How can a small helical protein grip a surface where oily side chains lie beside polar and charged ones? It must cover the former without stranding the latter away from water. The target here is a superoxide dismutase from Pseudomonadota, and the binder is a 69-residue minibinder. All structures and outcomes below are computed, and none reflects a measured affinity.

Target sequence: MRILCLDIPAPGASLEKYAPHLNAEALHAWGLYKSGFIRDIYFRQDRPGVAIFLECDSVDEAMSVMAEFPLAKAGLLSFECIPLGSFINWENLFAAEFKNKE

Starting binder: KSYEEQMMELMQTQMAWMFMFIQGVGEEAFDEDGEPDASKLTPDQRRYFENMQRYYMREYERIERAHQQ

Predicted starting complex, target first:
């Protein structure tokens, strides 16, 4: 199952709070990327933050795994996890085309 | 929140973002004024920096306009 995760910063974020965790945060993300749990990760260009695409079995699993990030464990951010499915309306285009050829 | 609290919080988040960006790129890519040296940034790094500077500028302006009401 594909899941989109978006970070939600906690109130009161500051350099002093974030700085001790940044290397561990990146290393944790690398481990998940190498294992295939994280399929893609991007910096958002509209505001500070990340968009992370996961491949896993459920939203509950995604939430549990993402809560283990150093910044999440420190209470400095959390994640919104959005389950994604295939765009099924492509099939309607092909079905309509075959009918019209009759 | 007061104007002063909103401005302080925004400044602190901008500083946290800047620290993360410098750590990822390398301190040598920035001059003594904190400006990035474009020859030491990739196009994606430069675009990201410019987009975030624009974001923070818009947020400072939003808070300033709300204060003037």
């Amino acid at each position: 199952m594909r899941i989109l995760c978006l970070d939600i910063p906690a109130p009161g974020a500051s350099l002093e709070k974030y700085a001790p965790h940044l290397n561990a945060e990146a290393l944790h993300a690398w481990g998940l990327y190498k294992s295939g749990f994280i399929r893609d990760i991007y910096f958002r260009q509209d505001r500070p933050g990340v968009a992370i695409f996961l491949e896993c079995d459920s939203v509950d699993e995604a939430m549990s795994v993402m809560a283990e990030f150093p910044l999440a464990k420190a209470g400095l951010l959390s994640f919104e996890c959005i389950p994604l499915g295939s765009f099924i309306n492509w099939e309607n285009l092909f079905a309509a085309e075959f009918k019209n050829k009759e | 929140k007061s104007y002063e609290e909103q401005m302080m919080e925004l400044m602190q988040t901008q500083m946290a973002w800047m620290f993360m960006f410098i750590q990822g790129v390398g301190e040598e890519a920035f001059d003594e004024d904190g400006e990035p040296d474009a020859s030491k940034l990739t196009p994606d790094q430069r675009r990201y920096f410019e987009n975030m500077q624009r974001y923070y500028m818009r947020e400072y302006e939003r808070i300033e306009r709300a204060h003037q009401q």

The target's site includes helical residues Leu15, Tyr18, Ala19, Leu22 and Asn23, strand residue Phe43, and loop residues Ala13, Ser14 and Arg44 through Pro48. Every change is made in the binder's current lead, initially the starting design.

## Variant 1

Problem: What does p.Met20Trp, in helix 1, do?

Solution: The variant is predicted to bind worse. Met20 rests against the target's Phe43, while tryptophan touches both Phe43 and Leu22. The added contact does not explain the loss, though a rigid ring may fit less comfortably than a flexible chain.

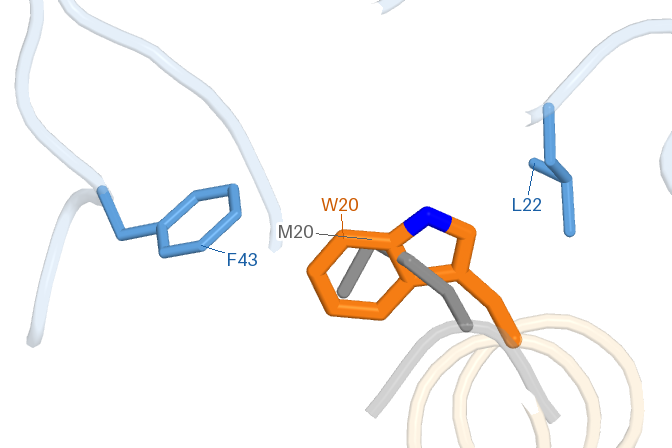
Close-up of p.Met20Trp with target Leu22 and Phe43, showing the old side chain in gray, the new in orange and target residues in blue. Here and below, any dashes link polar atoms that lie close in one sampled model; the discussion ignores those that don't recur across predictions.

## Variant 2

Problem: How does removing a charge from helix 1 with p.Glu5Gln affect binding?

Solution: Predicted binding is better, and this becomes the current lead. Neither side chain steadily touches the target, but binder Met15 and Ala16 now meet target Leu15. The effect appears indirect, perhaps a subtle reseating of the helix.

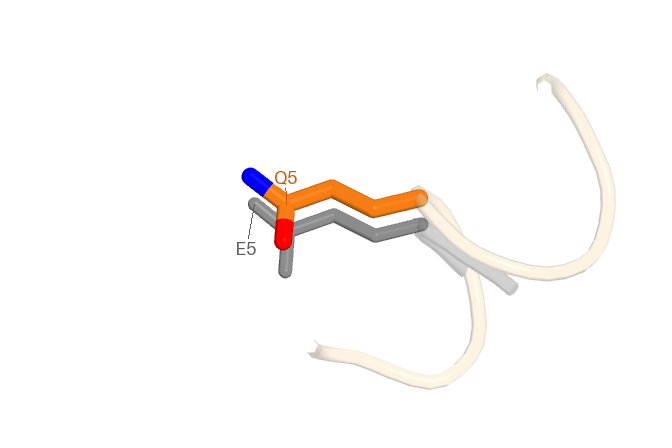
Close-up of p.Glu5Gln, with no target residue near enough to draw.

## Variant 3

Problem: What follows from deleting a hydroxyl in helix 2 with p.Tyr48Phe?

Solution: The variant is predicted to bind far worse. Tyr48 lies against target Phe43 and Gln45, whereas the phenylalanine version cannot be placed reliably. The hydroxyl may suit this partly polar patch, although no specific hydrogen bond is identified.

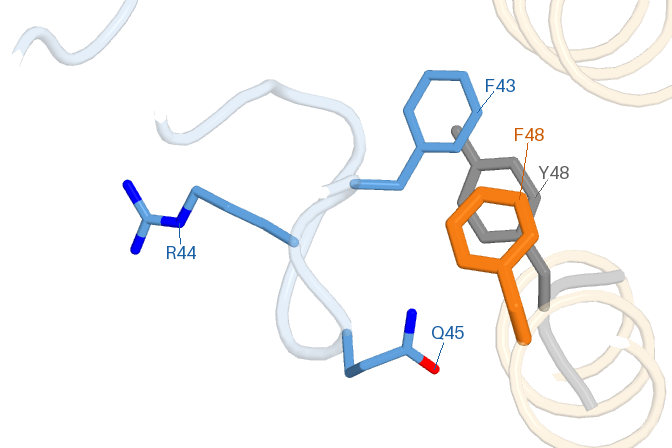
Close-up of p.Tyr48Phe with target Phe43, Arg44 and Gln45.

## Variant 4

Problem: How does p.Glu9Trp in helix 1 fare alongside p.Tyr56Met in helix 2?

Solution: The pair is predicted to bind worse, and the binder docks differently. Position 9 has no lasting target contact before or after, and methionine lacks Tyr56's contact with target Pro48. Either change could be responsible.

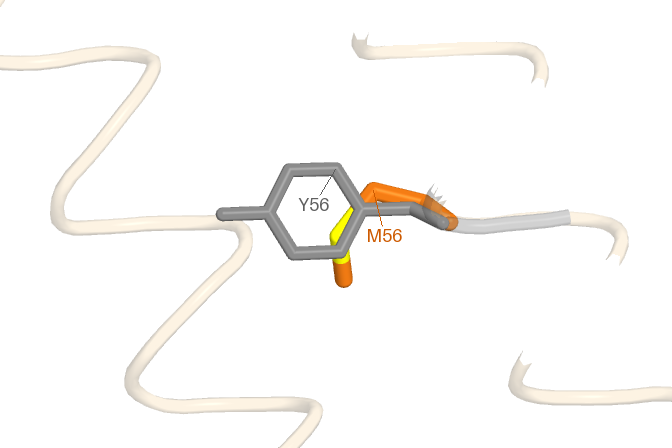
Close-up of p.Tyr56Met, with the old binder overlaid on the new pose and no target residue in range.

## Variant 5

Problem: What happens when helix 1 takes both p.Met15Ala and p.Ala16His?

Solution: Predicted binding is far worse. Alanine only grazes target Leu15, which Met15 covers, while histidine keeps Ala16's contacts with target Leu15 and Tyr18. Binder Gln12 also leaves target Ser14, and Met20 leaves Phe43. Lost hydrophobic cover and crowding are both plausible causes.

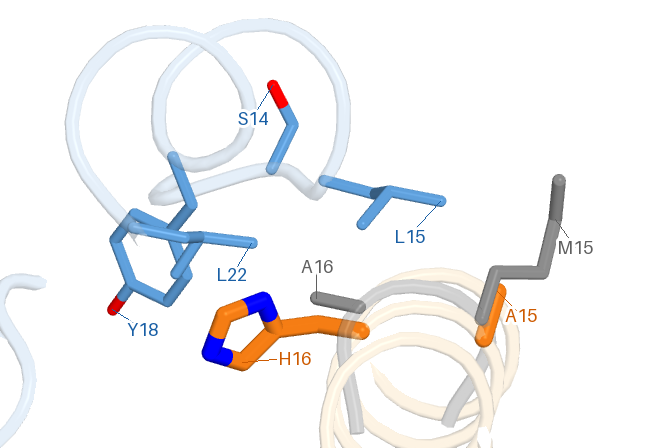
Close-up of p.Met15Ala and p.Ala16His with target Ser14, Leu15, Tyr18 and Leu22.

## Variant 6

Problem: What is the effect of p.Phe19Leu in helix 1 with p.Met52Trp in helix 2?

Solution: This variant is predicted to bind far worse. In the lead, Phe19 covers target Leu15, Ala19 and Leu22, and Met52 lies along Gln45, Arg47 and Pro48. With both reshaped, no dependable docking emerges, so new contacts cannot be read.

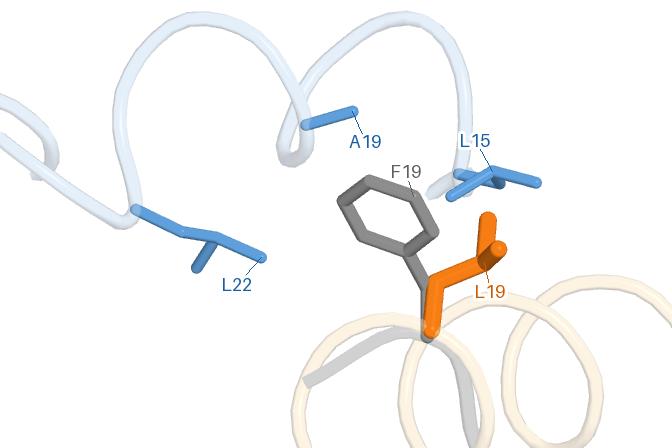
Close-up of p.Phe19Leu with target Leu15, Ala19 and Leu22, the variant overlaid on the earlier pose.

## Variant 7

Problem: How does a positive charge in helix 1, from p.Met15Arg, affect binding?

Solution: The prediction is for worse binding. Arginine fails to keep methionine's hold on target Leu15. An exposed leucine probably favors a long, uncharged partner, which also fits the result with alanine.

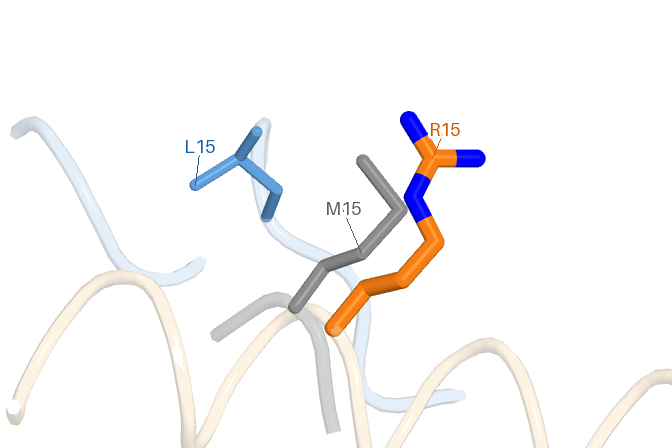
Close-up of p.Met15Arg with target Leu15.

## Variant 8

Problem: What comes of replacing a methionine in each helix, with p.Met20Arg and p.Met52Tyr?

Solution: The variant is predicted to bind worse and adopts another pose. Met20's contact with target Phe43 disappears, as do Met52's with Gln45, Arg47 and Pro48. Neither replacement settles against the target, and their effects cannot be separated.

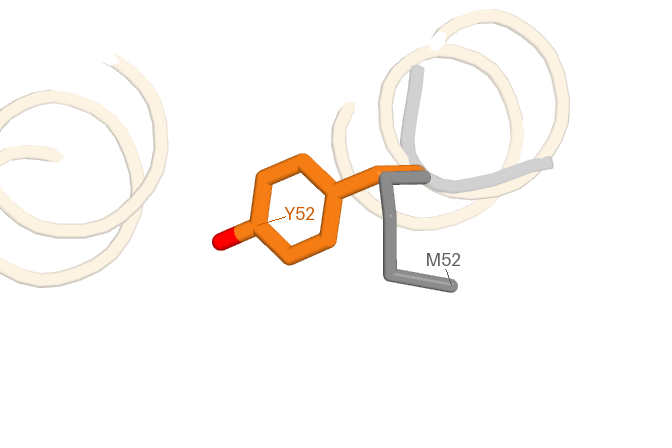
Close-up of p.Met52Tyr, with the old binder overlaid on the new pose and no target residue in range.

## Variant 9

Problem: How do p.Glu9Phe in helix 1 and p.Tyr55Ile in helix 2 fare together?

Solution: Far worse binding is predicted, in an altered pose. Position 9 still finds no partner, and isoleucine lacks Tyr55's contacts with target Arg47 and Pro48. A flat ring may suit arginine and proline better, but the other change could contribute.

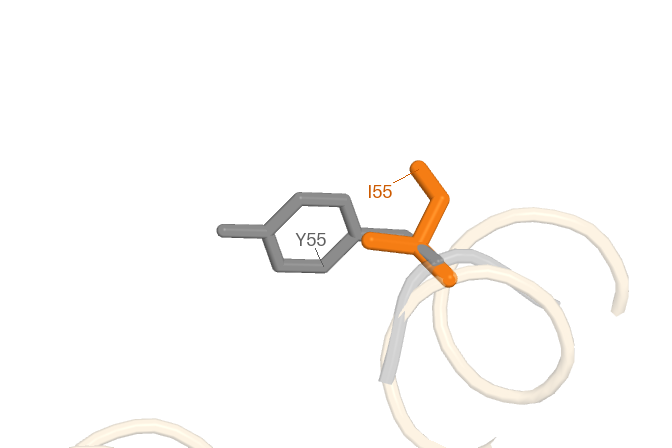
Close-up of p.Tyr55Ile, with the old binder overlaid on the new pose and no target residue in range.

## Variant 10

Problem: What does p.Tyr56Val do in helix 2?

Solution: It is predicted to bind far worse. Valine loses tyrosine's contact with target Pro48, and binder Phe19 slips off target Ala19. In this lead, the ring may help seat both helices; methionine also misses Pro48.

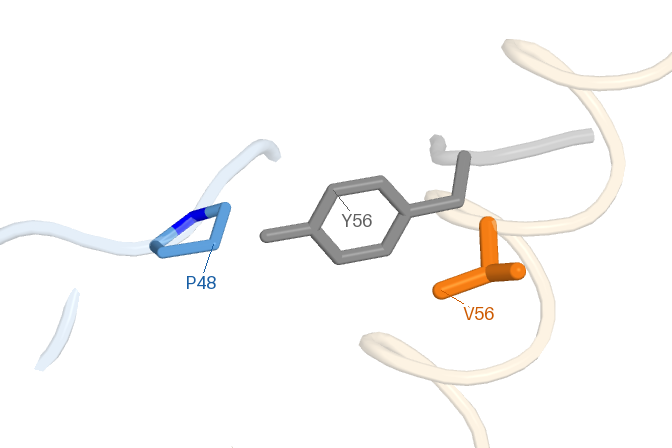
Close-up of p.Tyr56Val with target Pro48.

## Variant 11

Problem: What results from p.Ala16Ile in helix 1 plus p.Tyr55Trp in helix 2?

Solution: The variant is predicted to bind better, and both changes are carried forward. Ile16 adds target Ala13 and Ser14 to alanine's Leu15 and Tyr18, while Trp55 adds Asp46 to tyrosine's Arg47 and Pro48. Binder Gln12 gains a hydrogen bond to target Leu15's backbone, and binder Thr13 and Trp17 meet Pro48 as Tyr56 leaves it. The larger side chains probably fill spare room, though neither can be credited alone.

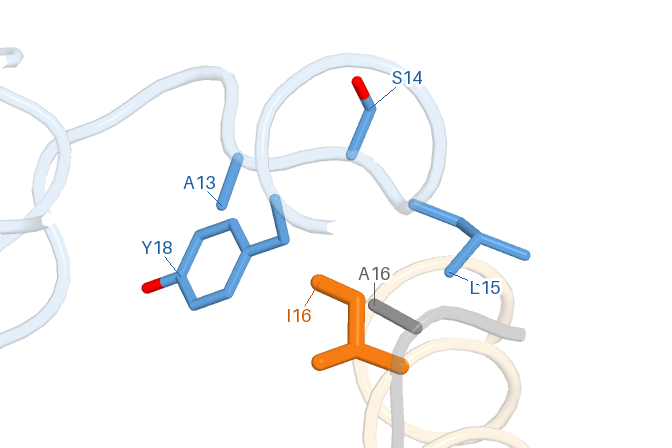
Close-up of p.Ala16Ile with target Ala13, Ser14, Leu15 and Tyr18.

## Variant 12

Problem: How do p.Phe19Leu and p.Met52Trp fare in the current lead?

Solution: Predicted binding is worse, though this time a pose can be read. Leucine keeps Phe19's partners. Trp52 retains target Pro48 but trades Gln45 and Arg47 for Phe43 and a hydrogen bond to Arg44's backbone. Binder Trp17 gains target Phe43 and Gly49, while Ile16 loses Ala13. The new contacts apparently fail to compensate.

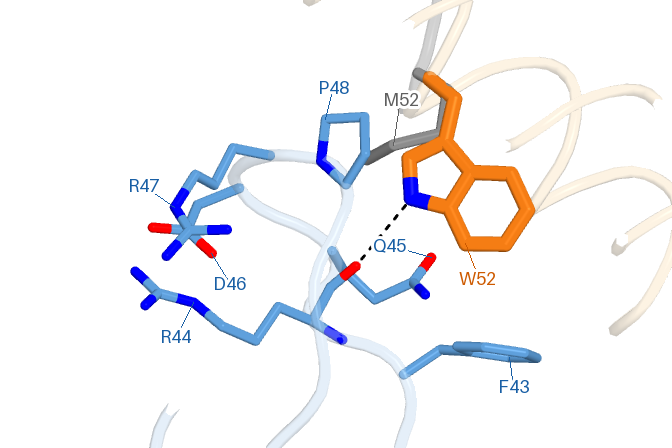
Close-up of p.Met52Trp with target Phe43 through Pro48.

## Variant 13

Problem: What follows from p.Ile16Phe in helix 1 with p.Arg58Ile in helix 2?

Solution: The pair is predicted to bind far worse. Of isoleucine's partners, Phe16 keeps only target Tyr18, and Ile58 drops arginine's faint contact with Asp46. Gln12's hydrogen bond and binder Asn51's packing against target Gln45 also go. The ring may be too bulky, but it is not tested alone.

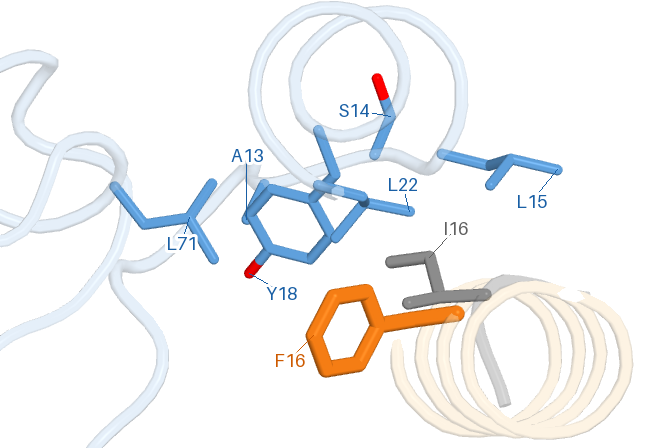
Close-up of p.Ile16Phe with target Ala13, Ser14, Leu15, Tyr18, Leu22 and Leu71.

## Variant 14

Problem: What does trimming one carbon with p.Ile16Val do?

Solution: Predicted binding is about the same, and the lead keeps isoleucine. Valine loses target Ala13 but holds Ser14, Leu15 and Tyr18. Both side chains branch at the beta carbon, which may matter more than reach.

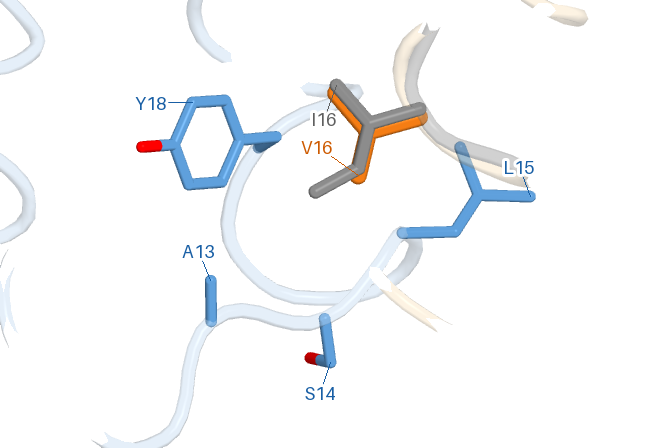
Close-up of p.Ile16Val with target Ala13, Ser14, Leu15 and Tyr18.

## Variant 15

Problem: How does the isomeric change p.Ile16Leu compare?

Solution: It is predicted to bind worse. Leucine keeps target Leu15 and Tyr18 but loses Ala13 and Ser14, while binder Gln12 loses both its Ser14 contact and its hydrogen bond. Since size is unchanged, branching near the backbone seems to be what fits here.

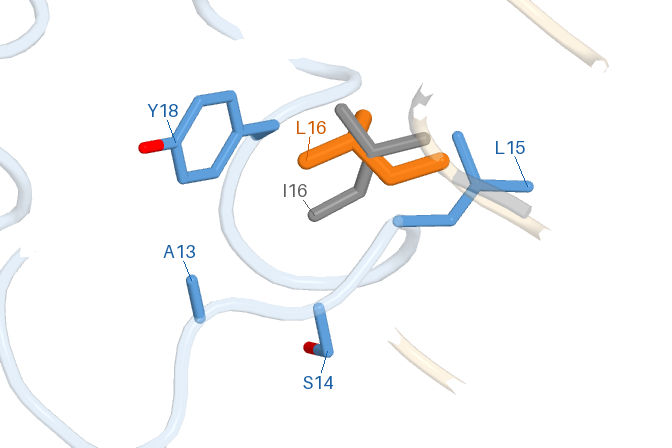
Close-up of p.Ile16Leu with target Ala13, Ser14, Leu15 and Tyr18.

## Variant 16

Problem: What is the effect of p.Phe19Met in helix 1 with p.Arg58Gln in helix 2?

Solution: The variant is predicted to bind about as well, and the lead stands. Methionine covers target Leu15, Ala19 and Leu22 as phenylalanine does, suggesting that this oily patch does not require a ring. Glutamine gives up only a glancing contact with Asp46.

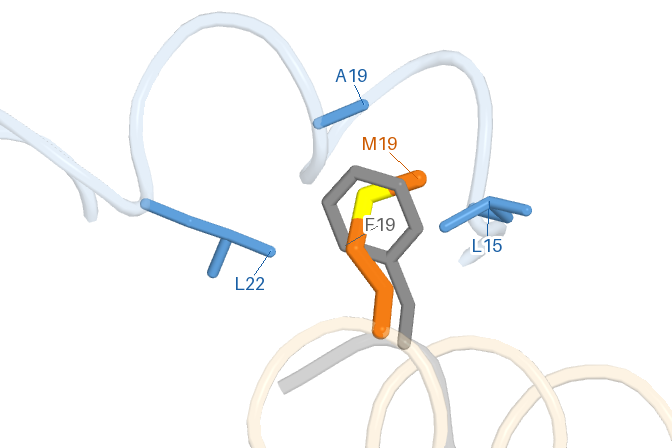
Close-up of p.Phe19Met with target Leu15, Ala19 and Leu22.

## Variant 17

Problem: How do p.Gln23Tyr in helix 1 and p.Tyr48Gln in helix 2 fare?

Solution: Predicted binding is far worse. Gln23 brushes target Leu22 and Asn23; tyrosine brushes only Asn23. Gln48 hydrogen-bonds to target Gln45 but abandons Phe43. Binder Asn51 and Met52 lose packing against Gln45, and Met52 leaves Arg47, although Trp17 gains Phe43, Gly49 and Val50. Together with variant 3, this suggests that position 48 needs both ring and hydroxyl, though Tyr23 may contribute.

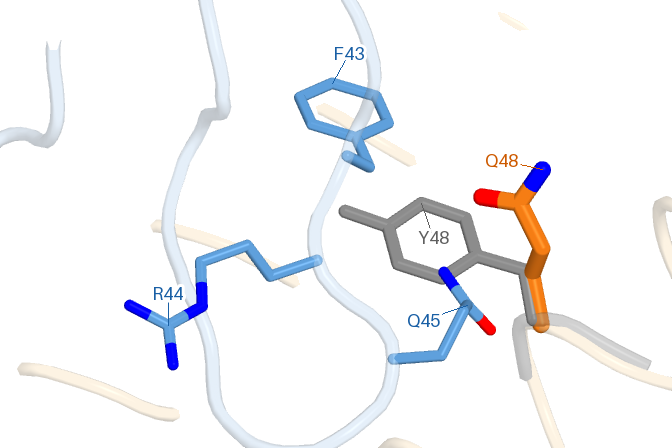
Close-up of p.Tyr48Gln with target Phe43, Arg44 and Gln45.

## Variant 18

Problem: What does p.Arg58Tyr do in helix 2?

Solution: Binding is predicted to be essentially unchanged, so arginine stays. Its fleeting contact with target Asp46 vanishes, and tyrosine makes no steady one. The opposite charges seem to contribute little.

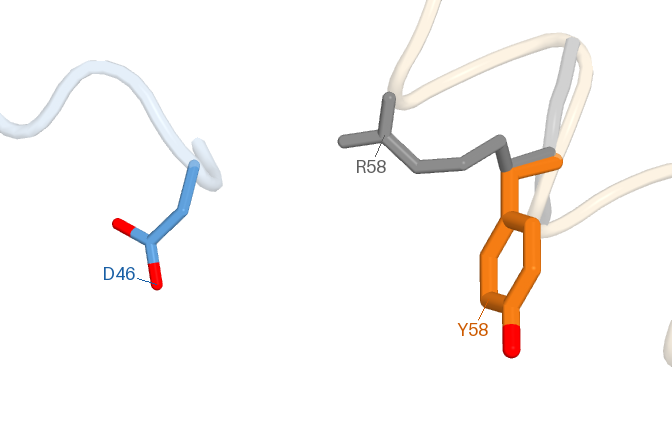
Close-up of p.Arg58Tyr with target Asp46.

## Variant 19

Problem: What happens with p.Trp17Pro in helix 1?

Solution: The variant is predicted to bind far worse. Proline still touches target Pro48, as tryptophan does, but Gln12's hydrogen bond goes, binder Thr13 leaves Pro48, and Tyr48 leaves Gln45. Lacking a backbone amide hydrogen, proline probably distorts the helix.

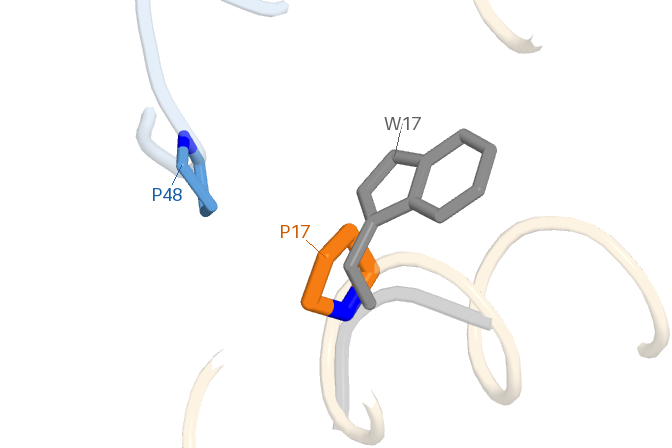
Close-up of p.Trp17Pro with target Pro48.

## What the target wants

The best design is variant 11, carrying p.Glu5Gln, p.Ala16Ile and p.Tyr55Trp. It is predicted to bind far better than the starting design, with a confidently modelled interface.

Final binder: KSYEQQMMELMQTQMIWMFMFIQGVGEEAFDEDGEPDASKLTPDQRRYFENMQRWYMREYERIERAHQQ

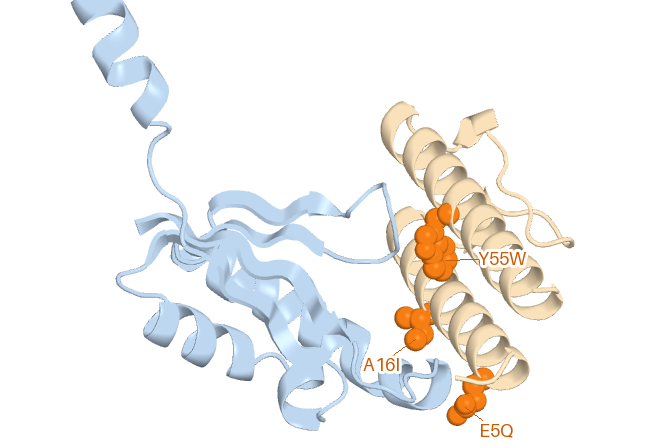
The final complex, with the target pale blue, the binder pale orange and side chains that differ from the start as orange spheres.

On helix 1, the predictions favor hydrophobic cover for the target's Leu15, Tyr18 and Leu22: methionine at binder position 15, beta-branched isoleucine or valine at 16, and phenylalanine or methionine at 19. Met20 reaches target Leu22 and Phe43, Gln12 hydrogen-bonds to the Leu15 backbone, and Thr13 and Trp17 meet Pro48. Away from the interface, glutamine is preferred to glutamate at 5.

On helix 2, they favor Tyr48 against target Phe43 and Gln45, Asn51 hydrogen-bonding to Gln45, flexible Met52 along the loop, and a broad ring at 55 over Asp46 through Pro48. Position 58 appears tolerant.

The predictions argue against arginine at 15, leucine at 16, proline at 17, tryptophan at 20, phenylalanine at 48 and, in the earlier lead, valine at 56. Rings at 16 and 52 are also suspect, though tested only alongside other changes.